Mutating a minibinder against a clostridial cobalamin-binding protein

Our target was a cobalamin (B12)-binding protein from Clostridia, possibly a single domain of a larger chain. The site spanned several helices and their neighbouring loops, where hydrophobic side chains lay among charged and polar ones.

The target sequence: MKPKRSSILQELNTSIMKGDTQETVRLIELGLKNNMSSQEIMDNALIPASKRIAEEFRGADFYIPDVLFALRPIKTGLTMIKNLSTQVIKYPHKIVIATVAGDIHDIGKNMVAIFLQVNGYEVIDLGVDVPAKEILQAVVEHKPAVLALSSLLTTTMGEMANIIEILENKRLRRSLKVIVGGGPVSENFAEFIGADGYSPNALETVNLVKNLIS

The starting minibinder, 92 residues long: MKERLREVFLSLAEEKGVEVDEEEVDLIVEEGAEFASGQEGYAAALIYLVDKNGLDVSDEELIEMLEEHPPEEFGDLSEEDARQLVKQYRRR

The predicted pose of the binder on its target:
């Protein structure tokens, strides 16, 4: 018995919004077996769900673990699509993302990466505690449209300024947009160091990126 | 990190005399490992479990636990990092 594609997509959207990761996995597999492309699943299930989650948690005082649990089906679905298909990376814009040197915080960065990936950006995630030299090398290699920097410590925020200065000294600064984020980072700090944008939380980052590279 | 997180939390719950839903604990431990492979994921999950289950644990106790009981695959966590993680993830 072959279910309709529209029925699979409806059930998939429902399972994601319920936080039902096992059903989400089953429905993605079913869709792929019924000749749905990875892009079709992205455009009609994962992307809309990520926007609904961002809207649901809009505001200053969301509790990060609640957002992580809501994102679980989306993260799992992205992983499945990556493992089963190479077509997801046909987007024209690359984003390099890293937590700066001396900083080991990655939850906010990983949330940003999920939202960007599901919304059609190629994300090159360098990880945590990333030296400025390695970030520079990635910028040269990948030529990203956006460099996204994360810091959760006041003692590591200065690395963001250092990276921007290096990009200027190497005459790369105008080739990309630089956005910054993390708990101690403010819009005033972002302006002070010459970043192109500030994201107050992972949920708003997609709109920031769209606005900066539109 | 999953085994250390589960071990540390369940030991703490027993010490504080709080009964917990072990199936829910296992789910949260699994999620911590999948969202973050680092010390932040470990800390966030531990703090979430403590607060969700109403354990009577002070910020200073959490900071000490994060410094003294890291999973072996991670490096040492400084007091500064532990303090910032508690500030970030403690429910207000």
């Amino acid at each position: 018995m072959k279910p309709k594609r529209s029925s699979i997509l409806q059930e998939l959207n429902t399972s994601i919004m319920k936080g039902d990761t096992q059903e989400t996995v089953r429905l993605i597999e079913l869709g792929l077996k019924n000749n749905m492309s990875s892009q079709e699943i992205m455009d009609n299930a994962l992307i809309p769900a990520s926007k609904r989650i961002a809207e649901e948690f809009r505001g200053a005082d969301f509790y990060i673990p609640d957002v992580l649990f809501a994102l679980r089906p989306i993260k799992t679905g992205l992983t499945m699509i990556k493992n089963l298909s190479t077509q997801v990376i046909k987007y024209p814009h690359k984003i390099v993302i890293a937590t700066v040197a001396g900083d080991i915080h990655d939850i906010g960065k990983n949330m940003v990466a999920i939202f960007l990936q599901v919304n059609g950006y190629e994300v090159i995630d360098l990880g945590v505690d990333v030296p400025a030299k390695e970030i520079l090398q990635a910028v040269v290699e990948h030529k990203p449209a956006v460099l996204a920097l994360s810091s959760l410590l006041t003692t590591t925020m200065g690395e963001m300024a250092n990276i921007i200065e290096i990009l200027e000294n190497k005459r790369l600064r105008r080739s990309l947009k630089v956005i910054v984020g993390g708990g101690p980072v403010s819009e005033n700090f972002a302006e002070f160091i010459g970043a192109d944008g500030y994201s107050p939380n992972a949920l708003e980052t997609v709109n920031l990126v769209k606005n900066l590279i539109s | 990190m999953k085994e250390r997180l589960r071990e540390v939390f369940l030991s703490l719950a027993e010490e504080k005399g709080v009964e917990v839903d072990e199936e829910e604990v296992d789910l949260i431990v699994e999620e911590g490992a999948e969202f973050a492979s680092g010390q932040e994921g470990y800390a966030a999950a531990l703090i979430y479990l403590v607060d969700k289950n109403g354990l009577d644990v002070s910020d200073e106790e959490l900071i000490e636990m994060l410094e003294e009981h890291p999973p072996e695959e991670f490096g040492d966590l400084s007091e500064e990092d532990a303090r910032q993680l508690v500030k970030q993830y403690r429910r207000r």

Every structure and outcome here came from a computational prediction, and none was measured.

On the target, one stretch ran from D61 to K75 and included the aromatic Y63 and F69 and the positive R72. A second centred on H105, D106 and I107, and a third ran from L152 to T155. In each trial, a script chose mutations in the binder and applied them to the reference, meaning the best design so far. At first, that was the starting design.

1. We began with E31→K/Q88→V. In the binder's second helix, E31 lay against target F69 and formed a salt bridge with R72, while Q88, in the fifth helix, touched target L152. The variant was predicted to bind worse, and it could not be placed reliably on the target. Either the charge reversal or the shorter, branched valine could have been responsible.

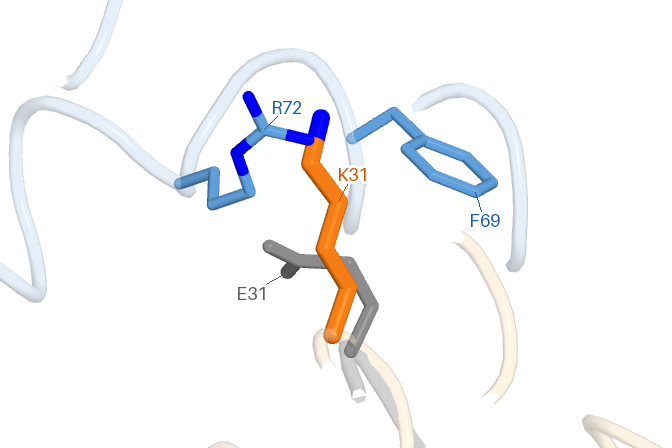
Binder E31→K near target F69 and R72, laid onto the reference pose, with the old side chain gray, the new one orange and target residues blue. Dashes in these pictures mark polar contacts in a single prediction; the text follows the consensus of the predictions, so the two can differ.

2. Next came Y48→F/R91→I. Y48, in the binder's third helix, rested on target Y63, P65 and F69, and the binder's loop residue R91 also met Y63. By the score, this pair was inferior to the reference. No dependable arrangement emerged. Phenylalanine kept the ring, so the cost may have come from losing the tyrosine hydroxyl or the arginine's reach and charge.

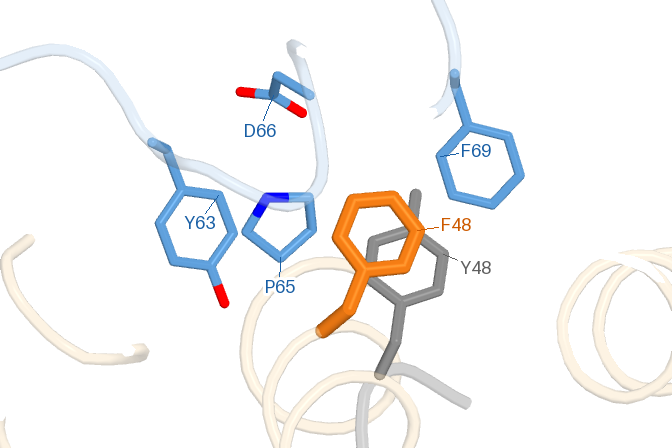
Binder Y48→F beside target Y63, P65, D66 and F69.

3. In E34→R/Y89→R, two binder positions became arginine. E34 had made a backbone hydrogen bond with target K75, and Y89 had covered target I64 and I107. The mutations were expected to hurt, and the binder's position became uncertain. A charged group was plausibly a poor substitute for a ring between two isoleucines, though R34 might also have been repelled by target K75.

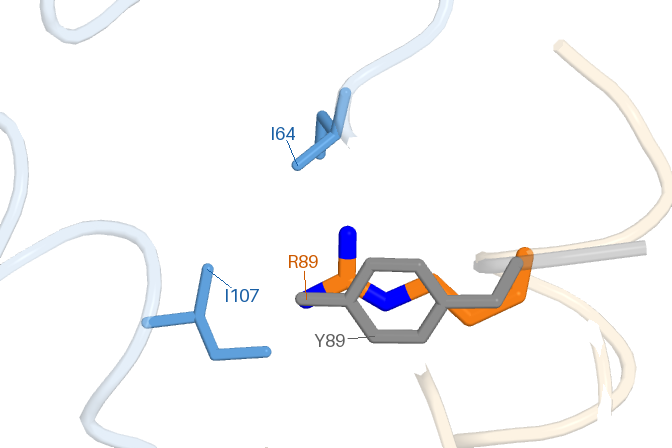
Binder Y89→R, overlaid on the reference pose, with target I64 and I107.

4. E31→D/F35→L shrank two side chains in the second helix. Binder E31 had paired with target R72, while F35 had contacted target L68, L71, R72, K75 and I114 and made a backbone hydrogen bond with N110. The pair was predicted to impair binding. With no trustworthy complex to inspect, reduced reach was only a possible explanation.

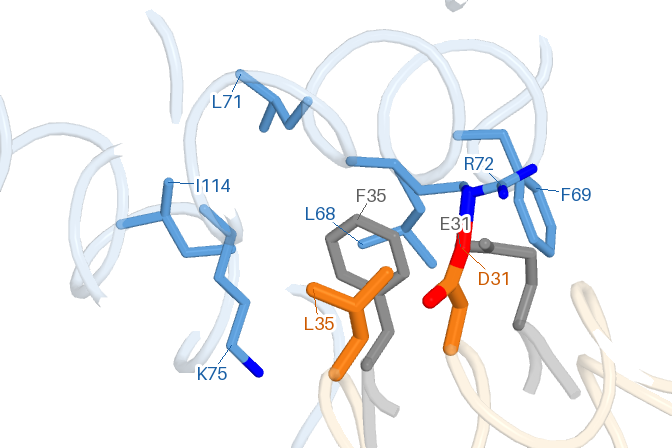
Binder E31→D/F35→L among target L68, F69, L71, R72, K75 and I114.

5. F35→M/A45→L replaced that same phenylalanine, along with a third-helix alanine that had no consistent contact with the target. This variant was predicted to bind far better, and it became the reference. M35 kept target L68, L71, R72 and K75 but gave up I114 and N110. L45 reached target F69, and binder S37 gained a hydrogen bond to target D106. Leucine may have filled a space that alanine left open while flexible methionine adapted to its surroundings, but their contributions could not be separated.

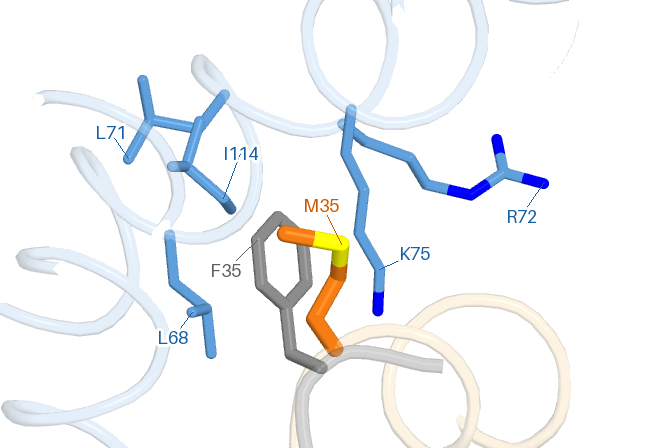
Binder F35→M with target L68, L71, R72, K75 and I114.

6. With M35 and L45 carried forward, the next trial was L45→A/R91→M. L45 had leaned on target F69, and R91 in this reference both touched target Y63 and formed a salt bridge with D66. The result was far inferior by the score, with no reliable placement. That fitted a useful role for L45, although removing the arginine's charge could also have explained it.

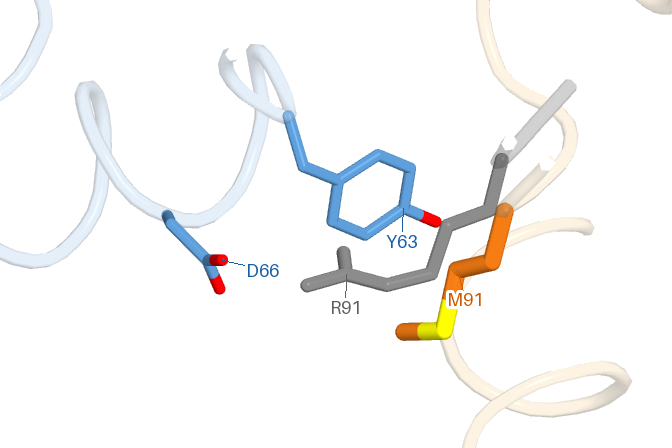
Binder R91→M near target Y63 and D66.

7. E40→L/D81→H replaced two acidic binder residues. E40, in the third helix, had hydrogen-bonded to target H105 and the backbone of D106 and I107, and also touched L152. D81, in the fifth helix, had met target L153. Predicted binding was much worse, and the model settled on no clear pose. Leucine's side chain could not accept hydrogen bonds, a likely cost, while the histidine's part remained unknown.

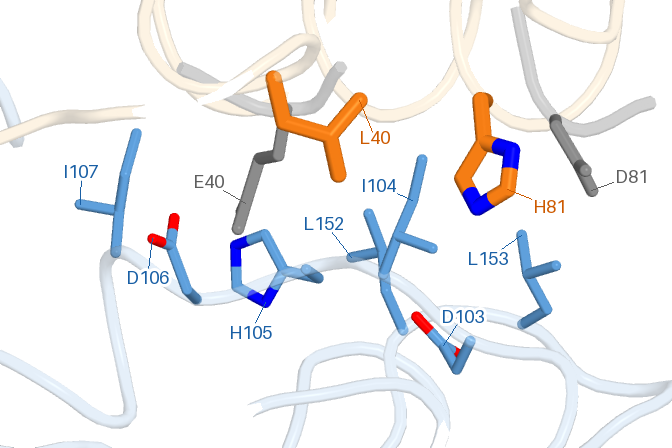
Binder E40→L/D81→H with target H105, D106, I107, L152 and L153.

8. M35→Q/L85→R put polar groups at two hydrophobic positions. M35 had nestled among target L68, L71, R72 and K75, and L85, in the fifth helix, had lain against target L152. These mutations were expected to hurt greatly. The complex was too uncertain to read, but burying polar groups against leucines would probably have cost them favourable interactions with water.

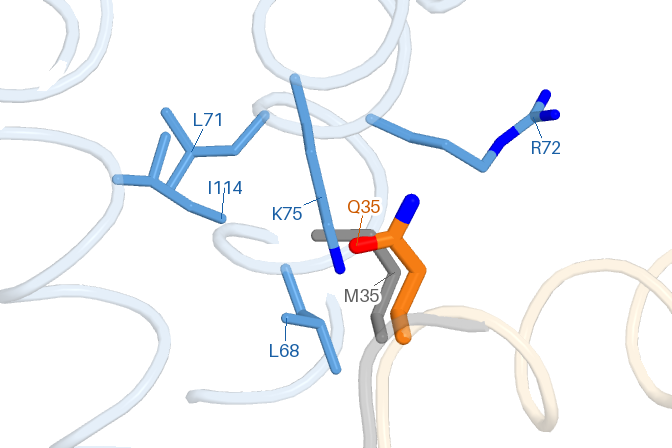
Binder M35→Q among target L68, L71, R72, K75 and I114.

9. Then came E40→I/Y48→W, changing the glutamate bonded to the target's H105–I107 segment and the tyrosine on target Y63, P65 and F69. The prediction was for far worse binding. I40 touched target I104, H105 and I107 without hydrogen bonding. W48 kept the tyrosine's partners and bonded to target D66, while binder D51 gained a hydrogen bond to target Y63. Elsewhere, binder E34 lost its bond to target K75, and M35 lost target L71. The missing glutamate bonds may have outweighed the gains, or the larger ring may have shifted the fit.

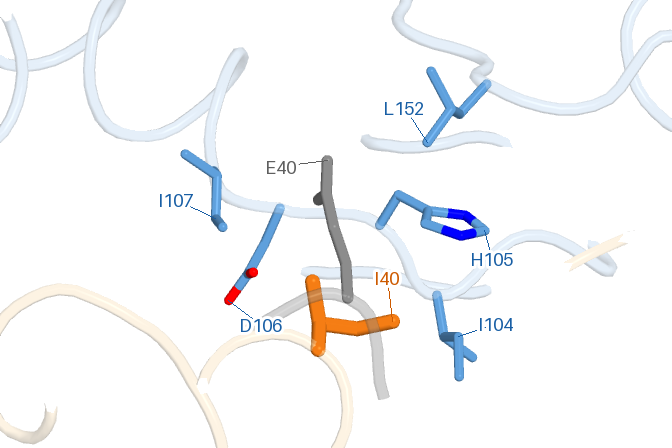
Binder E40→I beside target I104, H105, D106, I107 and L152.

10. I28→H/E34→D altered the binder's second helix. I28 had only grazed target F69, while E34 had a salt bridge with target R72 and a backbone hydrogen bond with K75. By the score, the variant was markedly inferior. Yet H28 rested on target F69, and D34 preserved both polar interactions, so the contacts did not explain the drop.

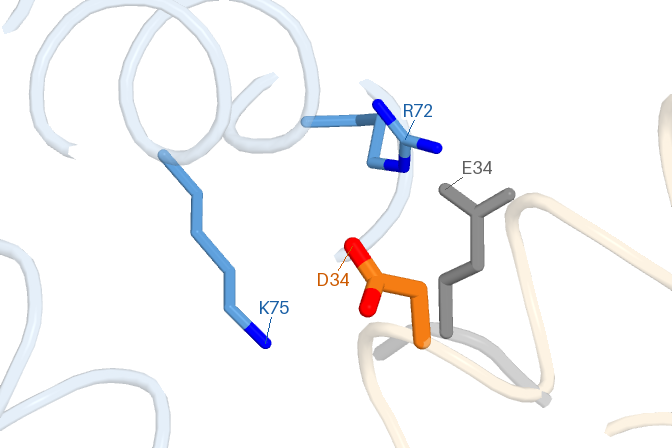
Binder E34→D with target R72 and K75.

11. Y48→S/R90→S introduced two serines. Y48 had spanned target Y63, P65 and F69, whereas the binder's loop residue R90 had merely brushed Y63. The mutations were predicted to impair binding severely, and no convincing complex resulted. Losing the broad tyrosine ring seemed the likelier cause, given how little the arginine had touched.

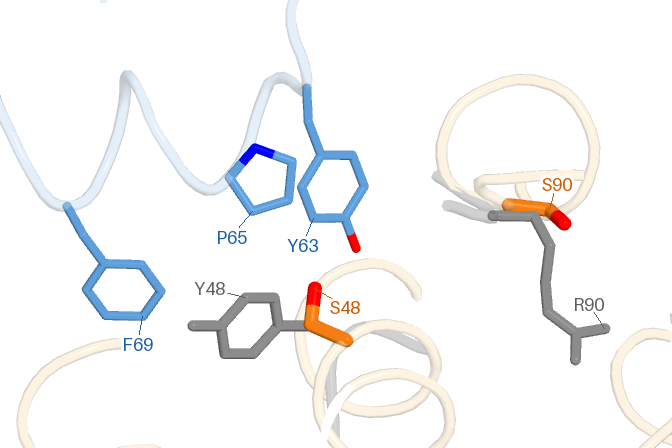
Binder Y48→S/R90→S, superimposed on the reference pose, near target Y63, P65 and F69.

12. In E31→W/S37→K, the outgoing residues were the glutamate paired with target R72 and a loop serine hydrogen-bonded to target D106. This combination was expected to hurt substantially. W31 lay against target F69 and R72 with no salt bridge. K37 made a backbone hydrogen bond with target D106 but brought its positive charge near K75. That repulsion, or the bulk of tryptophan, may have been the problem.

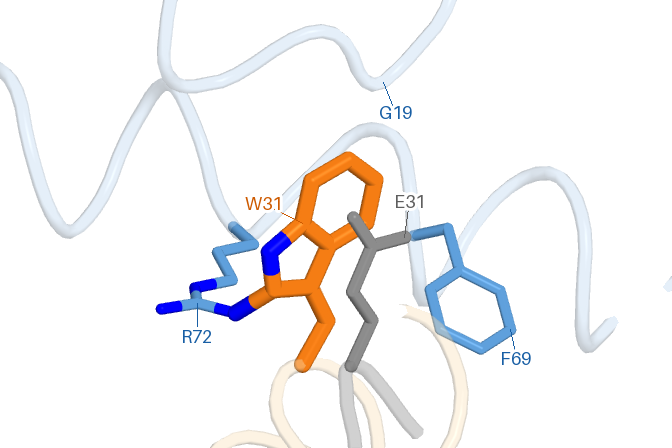
Binder E31→W near target G19, F69 and R72.

13. E31→D/M35→L again changed the binder's partner for target R72, together with the methionine on target L68, L71, R72 and K75. The variant was predicted to bind much worse. D31 kept the salt bridge. L35 picked up target I114 and a backbone bond with N110 but left L71 and K75, and binder E34 lost its links to target R72 and K75. Branched leucine or shorter aspartate may have seated the helix less favourably.

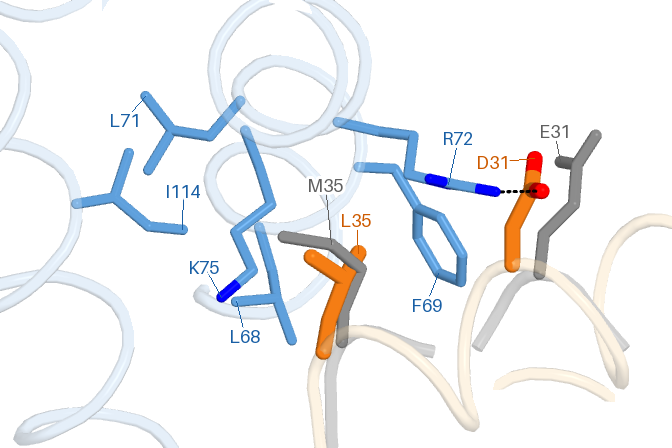
Binder E31→D/M35→L with target L68, F69, L71, R72, K75 and I114.

14. E31→K/Y48→D reversed the charge facing target R72 and put an acid where tyrosine had covered target Y63, P65 and F69. It was inferior to the reference by the score. K31 touched target F69 and R72 despite the latter's like charge. D48 retained only target P65 and sat near the negative D66. Binder K52 gained a salt bridge with target D66, and Q88 reached target L152, while S37 lost its bond to target D106. The missing ring and the neighbouring acids offered a plausible explanation.

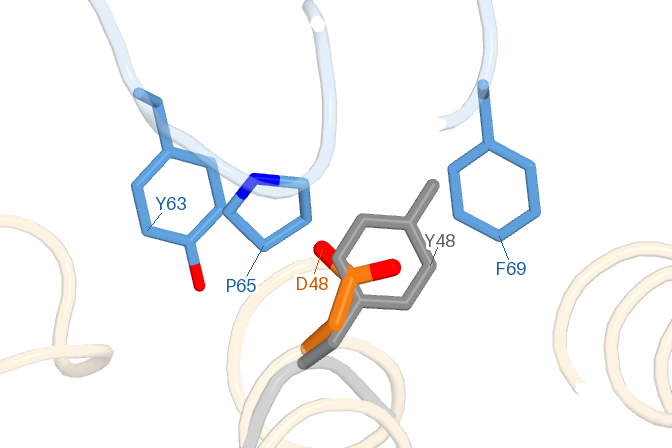
Binder Y48→D beside target Y63, P65 and F69.

15. S11→D/Q88→K combined a first-helix position that made no lasting target contact with a glutamine that touched target I64. The pair was predicted to impair binding. D11 stayed out of the interface, and K88 still met target I64, leaving no evident reason in the contacts.

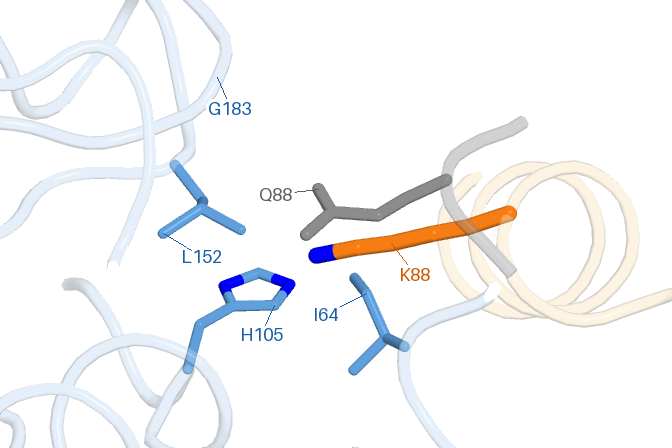
Binder Q88→K among target I64, H105, L152 and G183.

16. E31→D/M35→N shortened both the acid paired with target R72 and the side chain lying on target L68, L71, R72 and K75. Modelled binding was far worse, and the binder had no well-defined position. As with glutamine earlier, an amide probably suited the target's leucines poorly, although the aspartate may have contributed.

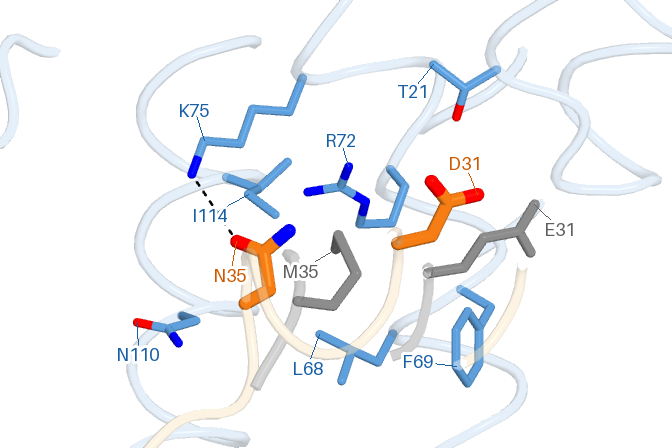
Binder E31→D/M35→N near target L68, F69, R72, K75, N110 and I114.

17. E31→K/D81→E replaced the glutamate bridged to target R72 and lengthened the aspartate resting on target L153. This variant was far superior by the score and became the reference. K31 lay along target F69 and R72, still near a like charge, and E81 reached target H105 as well as L153. Binder I28 settled onto target F69, and Y48 gained a hydrogen bond to target D66. Hydrogen bonds from binder E34, S37 and Y89 to target K75, D106 and Y63, respectively, disappeared. Closer packing may have outweighed those losses. Since K31 had also appeared in two inferior variants, its companion mutations seemed to matter, and neither change here could be credited alone.

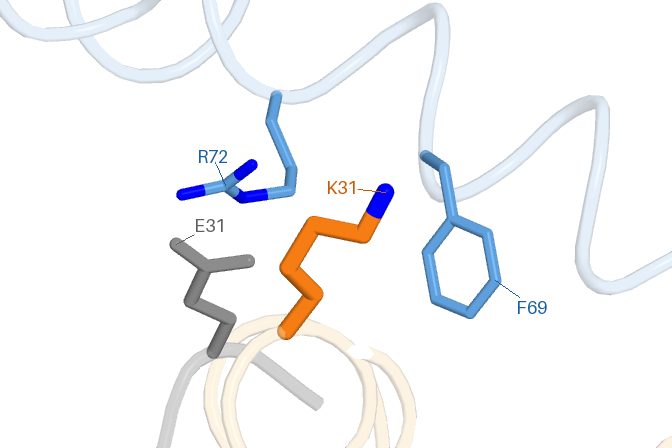
Binder E31→K with target F69 and R72.

The best design overall came from trial 17 and carried E31→K/F35→M/A45→L/D81→E. It was predicted to bind far better than the starting design, with a confidently modelled interface.

Its sequence: MKERLREVFLSLAEEKGVEVDEEEVDLIVEKGAEMASGQEGYAALLIYLVDKNGLDVSDEELIEMLEEHPPEEFGDLSEEEARQLVKQYRRR

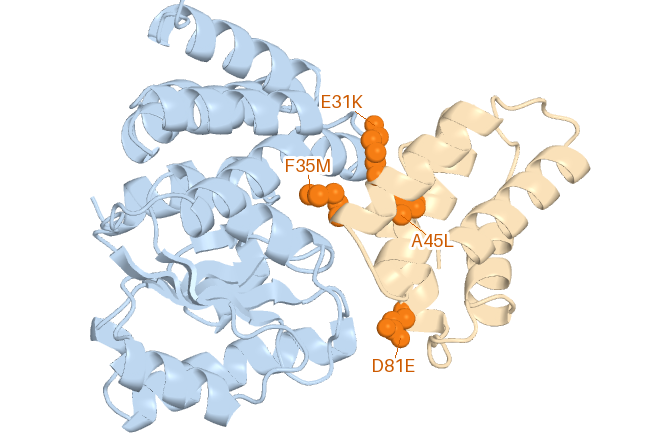
The whole final complex, with the target pale blue, the binder pale orange and the side chains that differ from the start as orange spheres.

So what did this target want from a binder? Mutations always came in pairs, so preferences at single positions remained inferences. Along the target's helical face, the predictions favoured hydrophobic coverage: a flexible methionine at binder position 35 against target L68 and L71, and binder L45 and I28 against target F69. They favoured tyrosine at 48, with its ring on target Y63, P65 and F69 and its hydroxyl available to D66. Binder E34 supplied a salt bridge to target R72, while position 31 could do without one, at least when lysine there accompanied E81.

Across the rest of the site, the predictions favoured glutamate at binder position 40, bonding to the backbone of target D106 and I107, and glutamate at 81, spanning target H105 and L153. The best design also kept hydrophobic L85 on target L152, aromatic Y89 on target I64, and positive R91 by target D61 and Y63. Binder E80 hydrogen-bonded to target T154 and T155 but was never varied.

The predictions disfavoured variants with leucine or an amide at binder position 35, a hydrophobic residue at 40, alanine restored at 45, any tested replacement of Y48, aspartate or tryptophan at 31, or arginine at 85 or 89. Added contacts alone were no guarantee: the favoured design extended its packing while keeping E40's hydrogen bonds to the target backbone.